The target was the DUF1828 domain-containing protein from Lactobacillus crispatus.

Target sequence: MDVYSNSDSLLINRIFDSDDRTTYEMKFLDLNKEEIRVSYVKKEKRYTDEGYTLYLLSEKRKECRLDTLSPELYGALDKIAKKYGVTLINNELMIDKDSSENNIKHYEMANLLNCILAINSLIRFTDIFAHN

Starting binder, an antibody Fv with VH and VL each numbered sequentially: VH: DVQLQESGPSLVKPSQTLSLTCSVTGDSISGKPWSWIRKFPGNRLEYMGYVISSFHKKYNPSLKSRISITRDTSKNQYYLDLNSVTTEDTATYYCANNSLEYWGQGTLVTVSA VL: DIVLTQSPATLSVTPGNSVSLSCRASQSVSNLLHWYQQKSHESPRLLIKAADERVSGIPSRFSGSGSGTDFTLSINSVETEDFGMYFCQQDLGEIYTFGGGTKLEIK

Structure prediction before any mutation:
Amino acid sequence: MDVYSNSDSLLINRIFDSDDRTTYEMKFLDLNKEEIRVSYVKKEKRYTDEGYTLYLLSEKRKECRLDTLSPELYGALDKIAKKYGVTLINNELMIDKDSSENNIKHYEMANLLNCILAINSLIRFTDIFAHN
Amino acid sequence: DVQLQESGPSLVKPSQTLSLTCSVTGDSISGKPWSWIRKFPGNRLEYMGYVISSFHKKYNPSLKSRISITRDTSKNQYYLDLNSVTTEDTATYYCANNSLEYWGQGTLVTVSA
Amino acid sequence: DIVLTQSPATLSVTPGNSVSLSCRASQSVSNLLHWYQQKSHESPRLLIKAADERVSGIPSRFSGSGSGTDFTLSINSVETEDFGMYFCQQDLGEIYTFGGGTKLEIK
């Protein structure tokens, strides 16, 4: 696995490259205040969060590992994903590399990142109101 | 429904790496944690750790420097690598889902010269 | 580490009699305590989740109780198919721990 620093990029901090995928460490933080990671799966030509966004959300909201996200919340997250051109299947957020007719470098990766940030922001917002 | 099956060698020499595969059917491994557990002679169970993604994993501290759990979503498989094994690593190894409701059948791995 | 201590280590019982198995945690685990059965040459089978919730398909003669540090698995009218090992497991921490087990054997 090859590691490349990309500190001059507006979006990307580090790149981890392997035979089957390239993982981009982004300059944005998740709910654990760790850098968000997006993987490009080379065979599938697809960007994915590998399911970590919804997993981390579930961990922050449950008392034990047996709890799951409610169907209502999952459905709302699915609607959010669709607004970014992102597909939500089996807790995984995905977007195909050439799913738009846009030639901007990293366009689909940026849409996935924005989707992740939107989901994280929504949940942080509801937590503030729920603790009154 | 969800089925898990372990595969790999039944005999490993000391100082080598123990490598096992868990094949999952009936569910996608993507977006969920997947576990490894072992049972020693004398019926002691030890939770080894889990993998959720390429970079998000958690290991039992007793194994931290020797254990690696990885996955390949295209094959719907995840893997255990345990480095520098000794005879004390002789055990039956199980893969299981996150809630430990679904277990593989187990595979006995003996570590001996 | 959360240590789970099971007692007794071995229970000899005549089929038809009832038994109770104990699991004690070194610190409170709330109700995050689960019970498993493992028969010879089989994988562990989840019986009771969250201290007292019987899993679908588990006979009603199995029941669980307790919270905090003290937990009990009860088997009313033990049947011959019930003999084997019983383990408790906590999921409060990120790394699960198991009790040392209770062997249920025919008297």

All the structures and binding outcomes described here were computed, not measured.

### VH Thr31 and Ile56, VL Asp94 and Gln96

This mutant carried threonine in place of VH Gly31 (CDR-H1), isoleucine in place of VH His56 (CDR-H2), and aspartate and glutamine in place of VL Glu94 and Tyr96 (CDR-L3). Gly31 had only come near target Glu50, Gly51, Asn90 and Asn91, while His56 packed against Tyr52. Glu94 made a backbone hydrogen bond to Arg65, and Tyr96 both stacked on and hydrogen-bonded to that arginine. Bearing these four substitutions, the binder was predicted to bind far less strongly, so the parent sequence stayed as it was. The model gave no reliable placement, so the loss cannot be assigned to any one mutation.

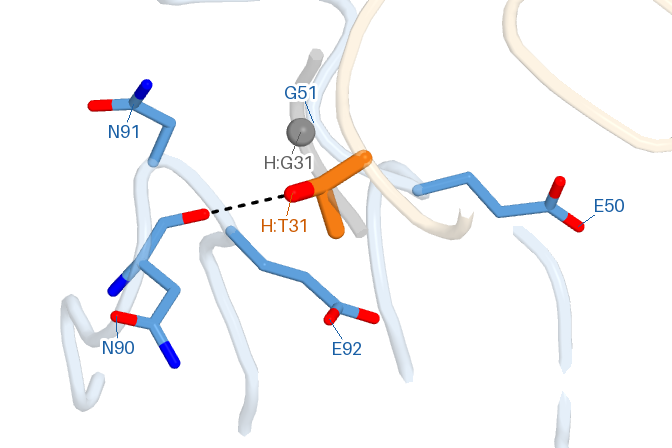
Threonine (orange) in place of VH Gly31 (gray), with target residues Glu50, Gly51, Asn90, Asn91 and Glu92 in blue. Throughout, dashed lines are the polar contacts of just the one model drawn; the text goes by what most predictions agree on, which may be fewer bonds.

### VH Met53 and Leu55, VL Arg49

Three mutations came together: methionine in place of VH Ser53 and leucine in place of VH Phe55, both in CDR-H2, and arginine in place of VL Lys49 in the framework. Ser53 packed on Glu50, Phe55 on Met1, Phe16, Thr23 and Arg37, and Lys49 on Leu66. What was modeled here appeared to impair binding, and the parent was kept. Met53 still lay on Glu50, but Leu55 now reached only Ile15 and Phe16, plus a backbone hydrogen bond to Arg37, and Arg49 held no steady contact. The binder shifted, and Ser54 lost its side-chain hydrogen bond to Glu50. Leucine's smaller, non-aromatic side chain may have covered less of the target.

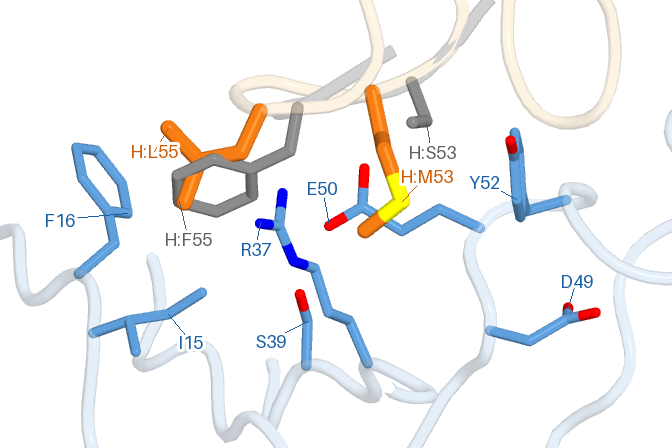
VH Phe55 to leucine and Ser53 to methionine, near target residues Ile15, Phe16, Arg37, Ser39, Asp49, Glu50 and Tyr52.

### VH Val31

The next mutant had one change, valine in place of VH Gly31, the CDR-H1 glycine lying close to Glu50, Gly51, Asn90 and Asn91. The mutation appeared detrimental to predicted binding, and the parent was retained. Val31 did pack on Glu50 and Glu92, and VL Ser28 gained a hydrogen bond to Arg65, but the whole binder moved. A likely reason is that valine put a greasy side chain against two acidic ones.

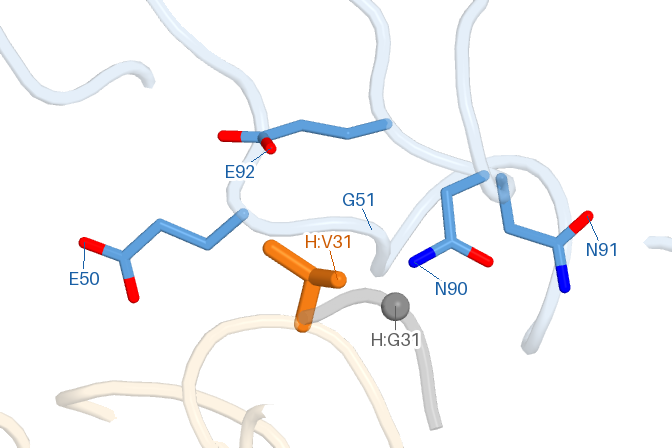
VH Gly31 to valine, with target residues Glu50, Gly51, Asn90, Asn91 and Glu92.

### VH Gln55

Here glutamine stood in place of VH Phe55, the CDR-H2 aromatic that packed on Met1, Phe16, Thr23 and Arg37. In this variant, predicted recognition of the target was about as good as before. With no gain, the parent was unchanged. Gln55 kept its packing on Phe16 and Thr23 and made a backbone hydrogen bond to Arg37. That bond may have offset the lost aromatic surface.

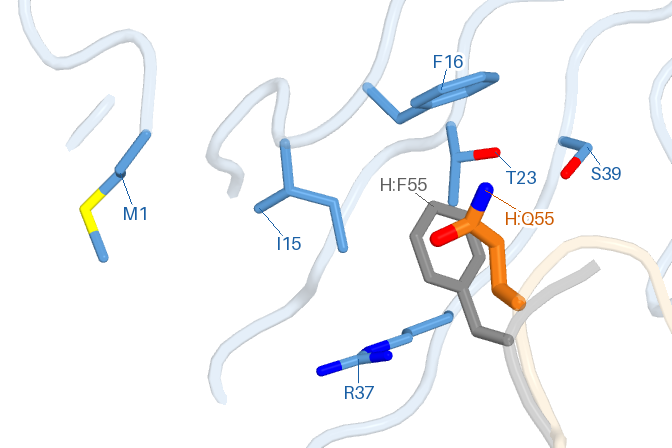
VH Phe55 to glutamine, with target residues Met1, Ile15, Phe16, Thr23, Arg37 and Ser39.

### VH Gly28

Glycine was placed at VH Ser28, a CDR-H1 residue that had only skimmed Asn90. As a result of this single mutation, predicted affinity toward the target was gained, and the mutant became the new parent sequence. Gly28 itself touched nothing steadily. The only other change was that VH Arg71 came close to target Arg21, an unfavorable pairing of like charges, so the contacts do not explain the gain.

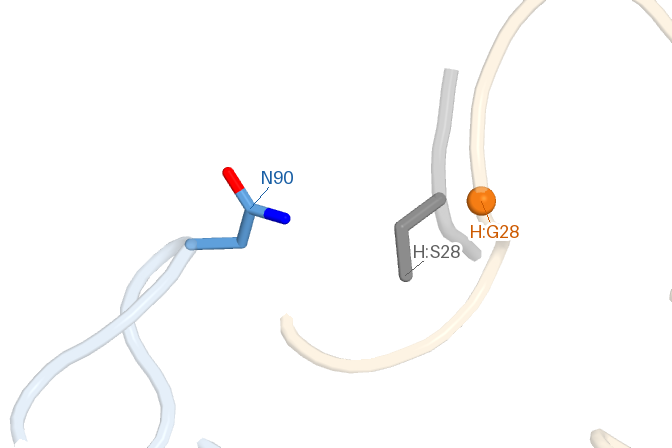
VH Ser28 to glycine, near target residue Asn90.

### VH Phe28, Leu52 and Ala53, VL Phe31

Four mutations were made on the new parent: phenylalanine in place of VH Gly28, leucine in place of VH Ile52, alanine in place of VH Ser53, and phenylalanine in place of VL Asn31 in CDR-L1. Gly28 and Asn31 had no steady contacts; Ile52 packed on Tyr52 and Tyr55, and Ser53 on Glu50. This variant was predicted to engage the target more strongly than its parent did, and it was carried forward. Leu52 and Ala53 kept the old contacts, Phe28 came near Asn90, and VL Phe31 packed on Arg65. The binder shifted, bringing VH Phe55 onto Asp49, Glu50 and Tyr52, but costing the hydrogen bond from VH Ser30 to Glu92. The new aromatic packing on Arg65 may have helped, though no mutation was tested alone.

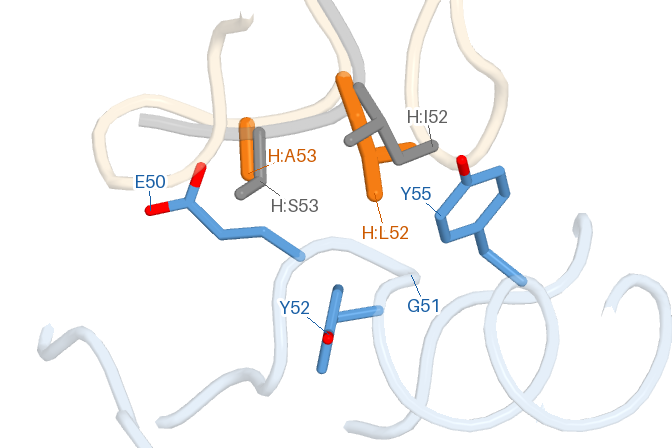
VH Ile52 to leucine and Ser53 to alanine, with target residues Glu50, Gly51, Tyr52 and Tyr55.

### VL Ile29, Ser91 and Ser93

The VL changes were isoleucine in place of Val29 (CDR-L1) and serine in place of both Asp91 and Gly93 (CDR-L3). Only Asp91 had held the target, through a salt bridge with Lys62. Bearing these substitutions, the binder was predicted to bind more strongly, and it became the parent. Ser91 replaced the salt bridge with a backbone hydrogen bond to Lys62, and Ser93 came near the same lysine. Added packing in VH, by Tyr50 on Tyr55, Leu52 on Gly51 and Phe55 on Val38, may have compensated for the lost charge pair.

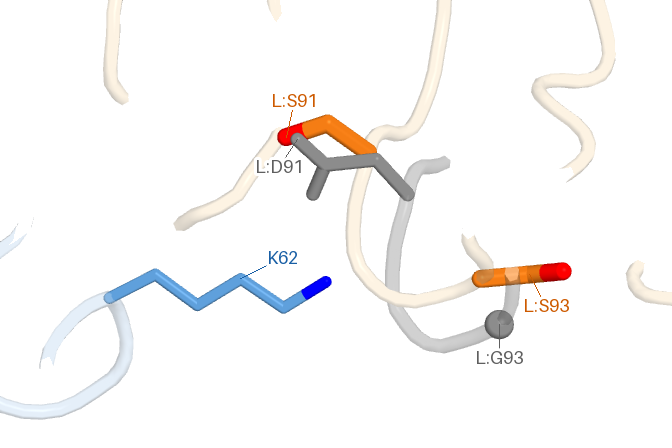
VL Asp91 and Gly93, both to serine, near target residue Lys62.

### VH His52 and Val56, VL Asp50 and Asn94

This mutant had histidine in place of VH Leu52, valine in place of VH His56, aspartate in place of VL Ala50 (CDR-L2), and asparagine in place of VL Glu94. Leu52 packed on Gly51, Tyr52 and Tyr55, and His56 on Tyr52. Ala50 made a backbone hydrogen bond to Arg65; Glu94 hydrogen-bonded to Tyr55 despite lying near the like-charged Glu59. What was modeled appeared to impair binding severely, and the parent held. No dependable arrangement emerged, so the contacts cannot show which change mattered.

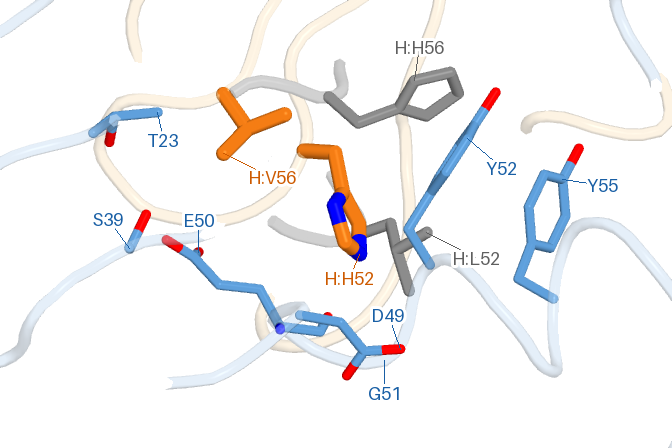
VH Leu52 to histidine and His56 to valine, with target residues Thr23, Ser39, Asp49, Glu50, Gly51, Tyr52 and Tyr55.

### VH Tyr28 and Leu55, VL Asp92

Tyrosine replaced VH Phe28, which lay near Asn90; leucine replaced VH Phe55, which packed on Thr23, Arg37, Val38, Asp49, Glu50 and Tyr52; and aspartate replaced VL Leu92, which packed on Glu63 and made a backbone hydrogen bond to Lys62. Together they appeared strongly detrimental to predicted binding, and the parent stayed. Asp92 added a salt bridge with Lys62, but Leu55 no longer reached Val38, Asp49, Glu50 or Tyr52, and VH Ser54 lost both hydrogen bonds to Glu50. The smaller side chain at position 55 is one plausible cause.

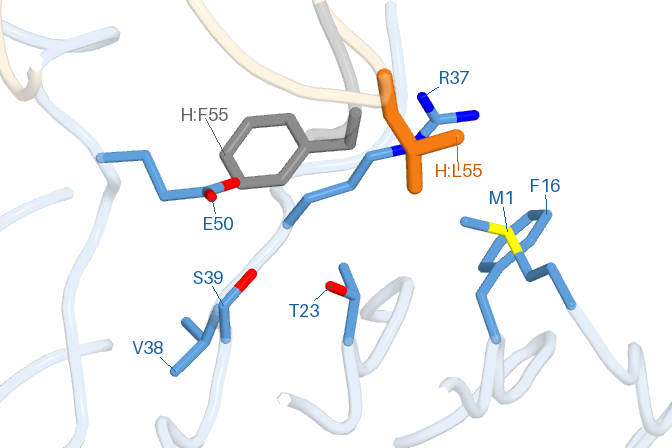
VH Phe55 to leucine, with target residues Met1, Phe16, Thr23, Arg37, Val38, Ser39 and Glu50.

### VH Tyr28, Tyr31 and Val52, VL Met32

Tyrosine took the place of both VH Phe28 and VH Gly31, valine that of VH Leu52, and methionine that of VL Leu32, which packed on Lys62. Phe28 and Gly31 had made only loose approaches, whereas Leu52 packed on Gly51, Tyr52 and Tyr55. In this variant, predicted recognition was much poorer, and the parent was kept. Tyr31 packed on Gly51, Tyr55, Leu69 and Asn91, but VH Tyr50 lost its hold on Tyr55, and Met32 touched nothing steadily. The bulk of Tyr31 may have pushed neighbors aside.

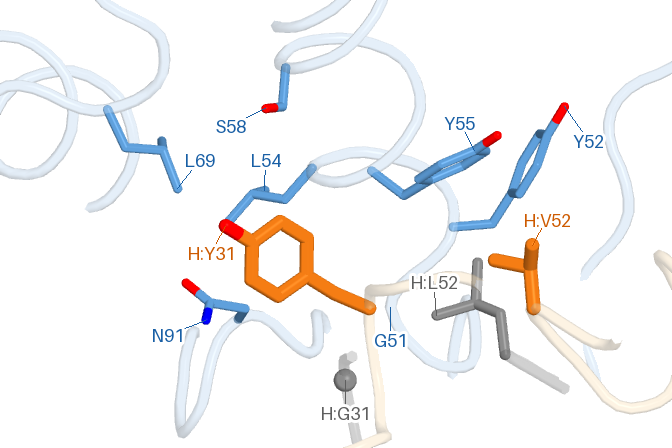
VH Gly31 to tyrosine and Leu52 to valine, with target residues Gly51, Tyr52, Leu54, Tyr55, Ser58, Leu69 and Asn91.

### VH Pro31

Proline alone was put in place of VH Gly31, which sat near Glu50, Gly51, Asn90, Asn91 and Glu92. As a result, much of the predicted affinity was lost, and the parent remained. Pro31 packed on Gly51, and VH Lys58 gained a salt bridge with Glu34, yet the hydrogen bond from VH Tyr50 to Tyr55 and the backbone one from VH Ser54 to Glu50 disappeared. Proline is bulkier and stiffer than glycine, which may have disturbed the loop.

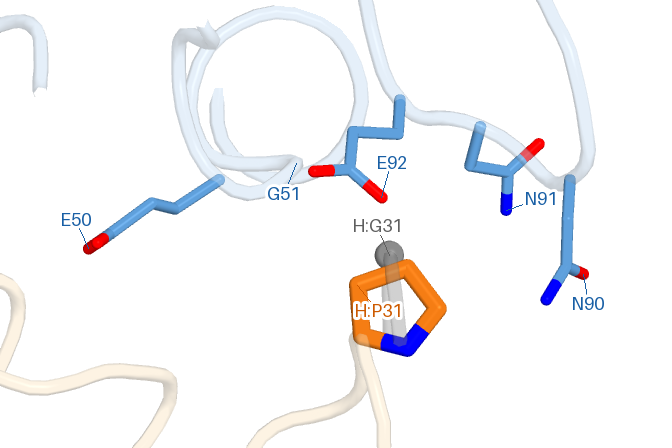
VH Gly31 to proline, with target residues Glu50, Gly51, Asn90, Asn91 and Glu92.

### VH His32, Ala33 and Pro54, VL Gln94

Histidine replaced VH Lys32, which came near Asn91; alanine replaced VH Pro33, which packed on Tyr55; proline replaced VH Ser54, which hydrogen-bonded to Glu50 through both backbone and side chain; and glutamine replaced VL Glu94, bonded to Tyr55. The variant was predicted to engage the target far less strongly than the parent did, and was dropped. Ala33 still packed on Tyr55, and Gln94 hydrogen-bonded to Asn32 and Tyr55, but Pro54 only grazed Arg21 and Glu50. Proline has no hydroxyl, which fits the loss of the side-chain bond to Glu50.

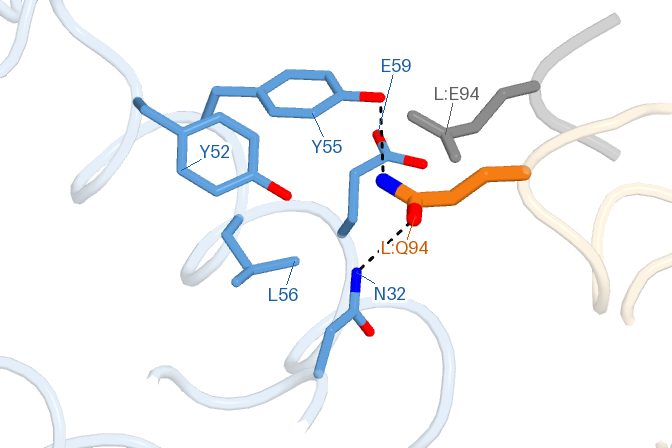
VL Glu94 to glutamine, with target residues Asn32, Tyr52, Tyr55, Leu56 and Glu59.

### VH Lys55 and Tyr56, VL Trp52

Lysine replaced VH Phe55, with its broad packing from Thr23 to Tyr52; tyrosine replaced VH His56, which packed on Tyr52; and tryptophan replaced VL Asp52 (CDR-L2), which formed a salt bridge with Arg65. Bearing these substitutions, the binder was predicted to bind far less strongly, and the parent stood. Tyr56 gained contacts with Arg37, and Trp52 packed on Arg65, but Ser54 again lost its bonds to Glu50. Lys55 now lay against Arg37, where two positive charges would be expected to repel.

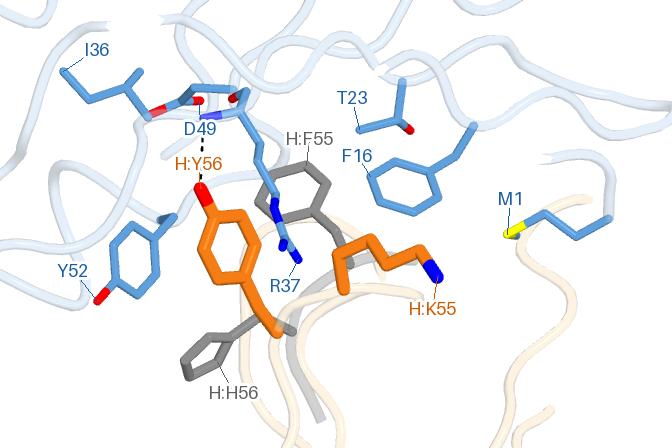
VH Phe55 to lysine and His56 to tyrosine, with target residues Met1, Phe16, Thr23, Ile36, Arg37, Asp49 and Tyr52.

### VH Tyr31 and Met56, VL Glu31

Tyrosine replaced VH Gly31, near Glu50 and Asn90 to Glu92; methionine replaced VH His56, packed on Tyr52; and glutamate replaced VL Phe31, packed on Glu63 and Arg65. What was modeled appeared to impair binding greatly, and the parent was unchanged. Tyr31 packed on Glu92 and Met56 on Arg37, Glu50 and Tyr52, while Glu31 merely approached Lys62. Losing the aromatic packing on Arg65 may have contributed.

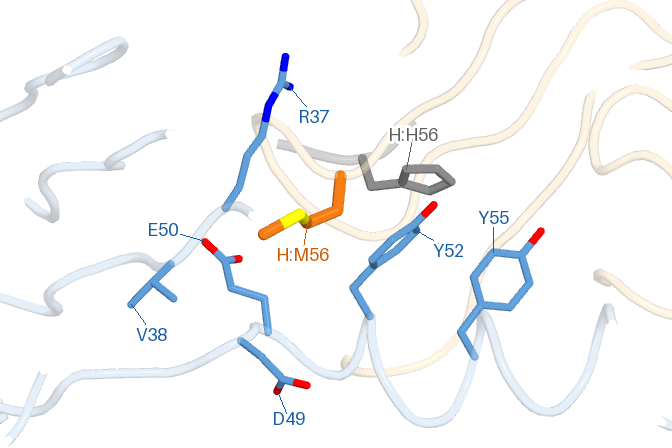
VH His56 to methionine, with target residues Arg37, Val38, Asp49, Glu50, Tyr52 and Tyr55.

### The final design

The best design overall was the mutant with VL Ile29, Ser91 and Ser93, which also carried VH Phe28, Leu52 and Ala53 and VL Phe31. It was predicted to bind far better than the starting binder.

Final sequence: VH: DVQLQESGPSLVKPSQTLSLTCSVTGDFISGKPWSWIRKFPGNRLEYMGYVLASFHKKYNPSLKSRISITRDTSKNQYYLDLNSVTTEDTATYYCANNSLEYWGQGTLVTVSA VL: DIVLTQSPATLSVTPGNSVSLSCRASQSISFLLHWYQQKSHESPRLLIKAADERVSGIPSRFSGSGSGTDFTLSINSVETEDFGMYFCQQSLSEIYTFGGGTKLEIK

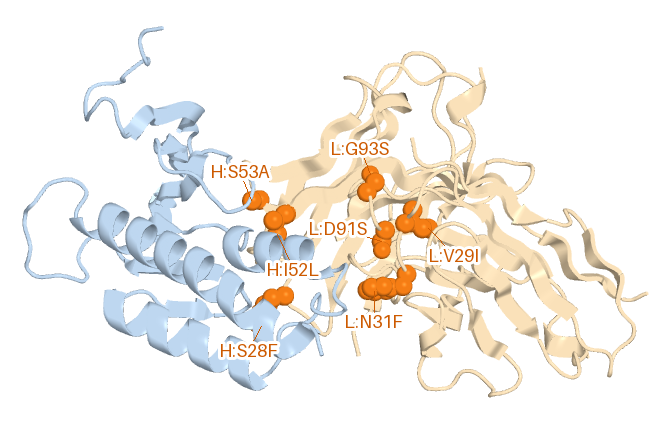
The whole final complex, target pale blue and binder pale orange, with side chains that differ from the start as orange spheres.

### What this target wants from a binder

The predictions favor a VH surface that packs on target Tyr52 and Tyr55 and holds Glu50. Leucine at VH 52 suited the two tyrosines, and histidine or valine there appeared only in losing groups. Tyr50 added a hydrogen bond to Tyr55. Ser54 and Arg71 supplied hydrogen bonds and a salt bridge to Glu50, with small Ala53 beside them; proline at 54 is best avoided.

VH 31 should stay glycine: valine and proline each weakened predicted binding on their own. At VH 55, a broad aromatic served well and glutamine was tolerated in the starting design, while leucine and lysine came only in weaker mutants. His56 is worth keeping, since all four replacements fell in losing groups.

On the VL side, Arg65 favors acidic partners at Asp52 and Glu53 plus an aromatic at Phe31. Lys62 was held by the backbone of Ser91 and Leu92, and an added acid at 92 did not rescue its group. Glu94 also seems best kept. Where mutations came together, these lessons remain tentative.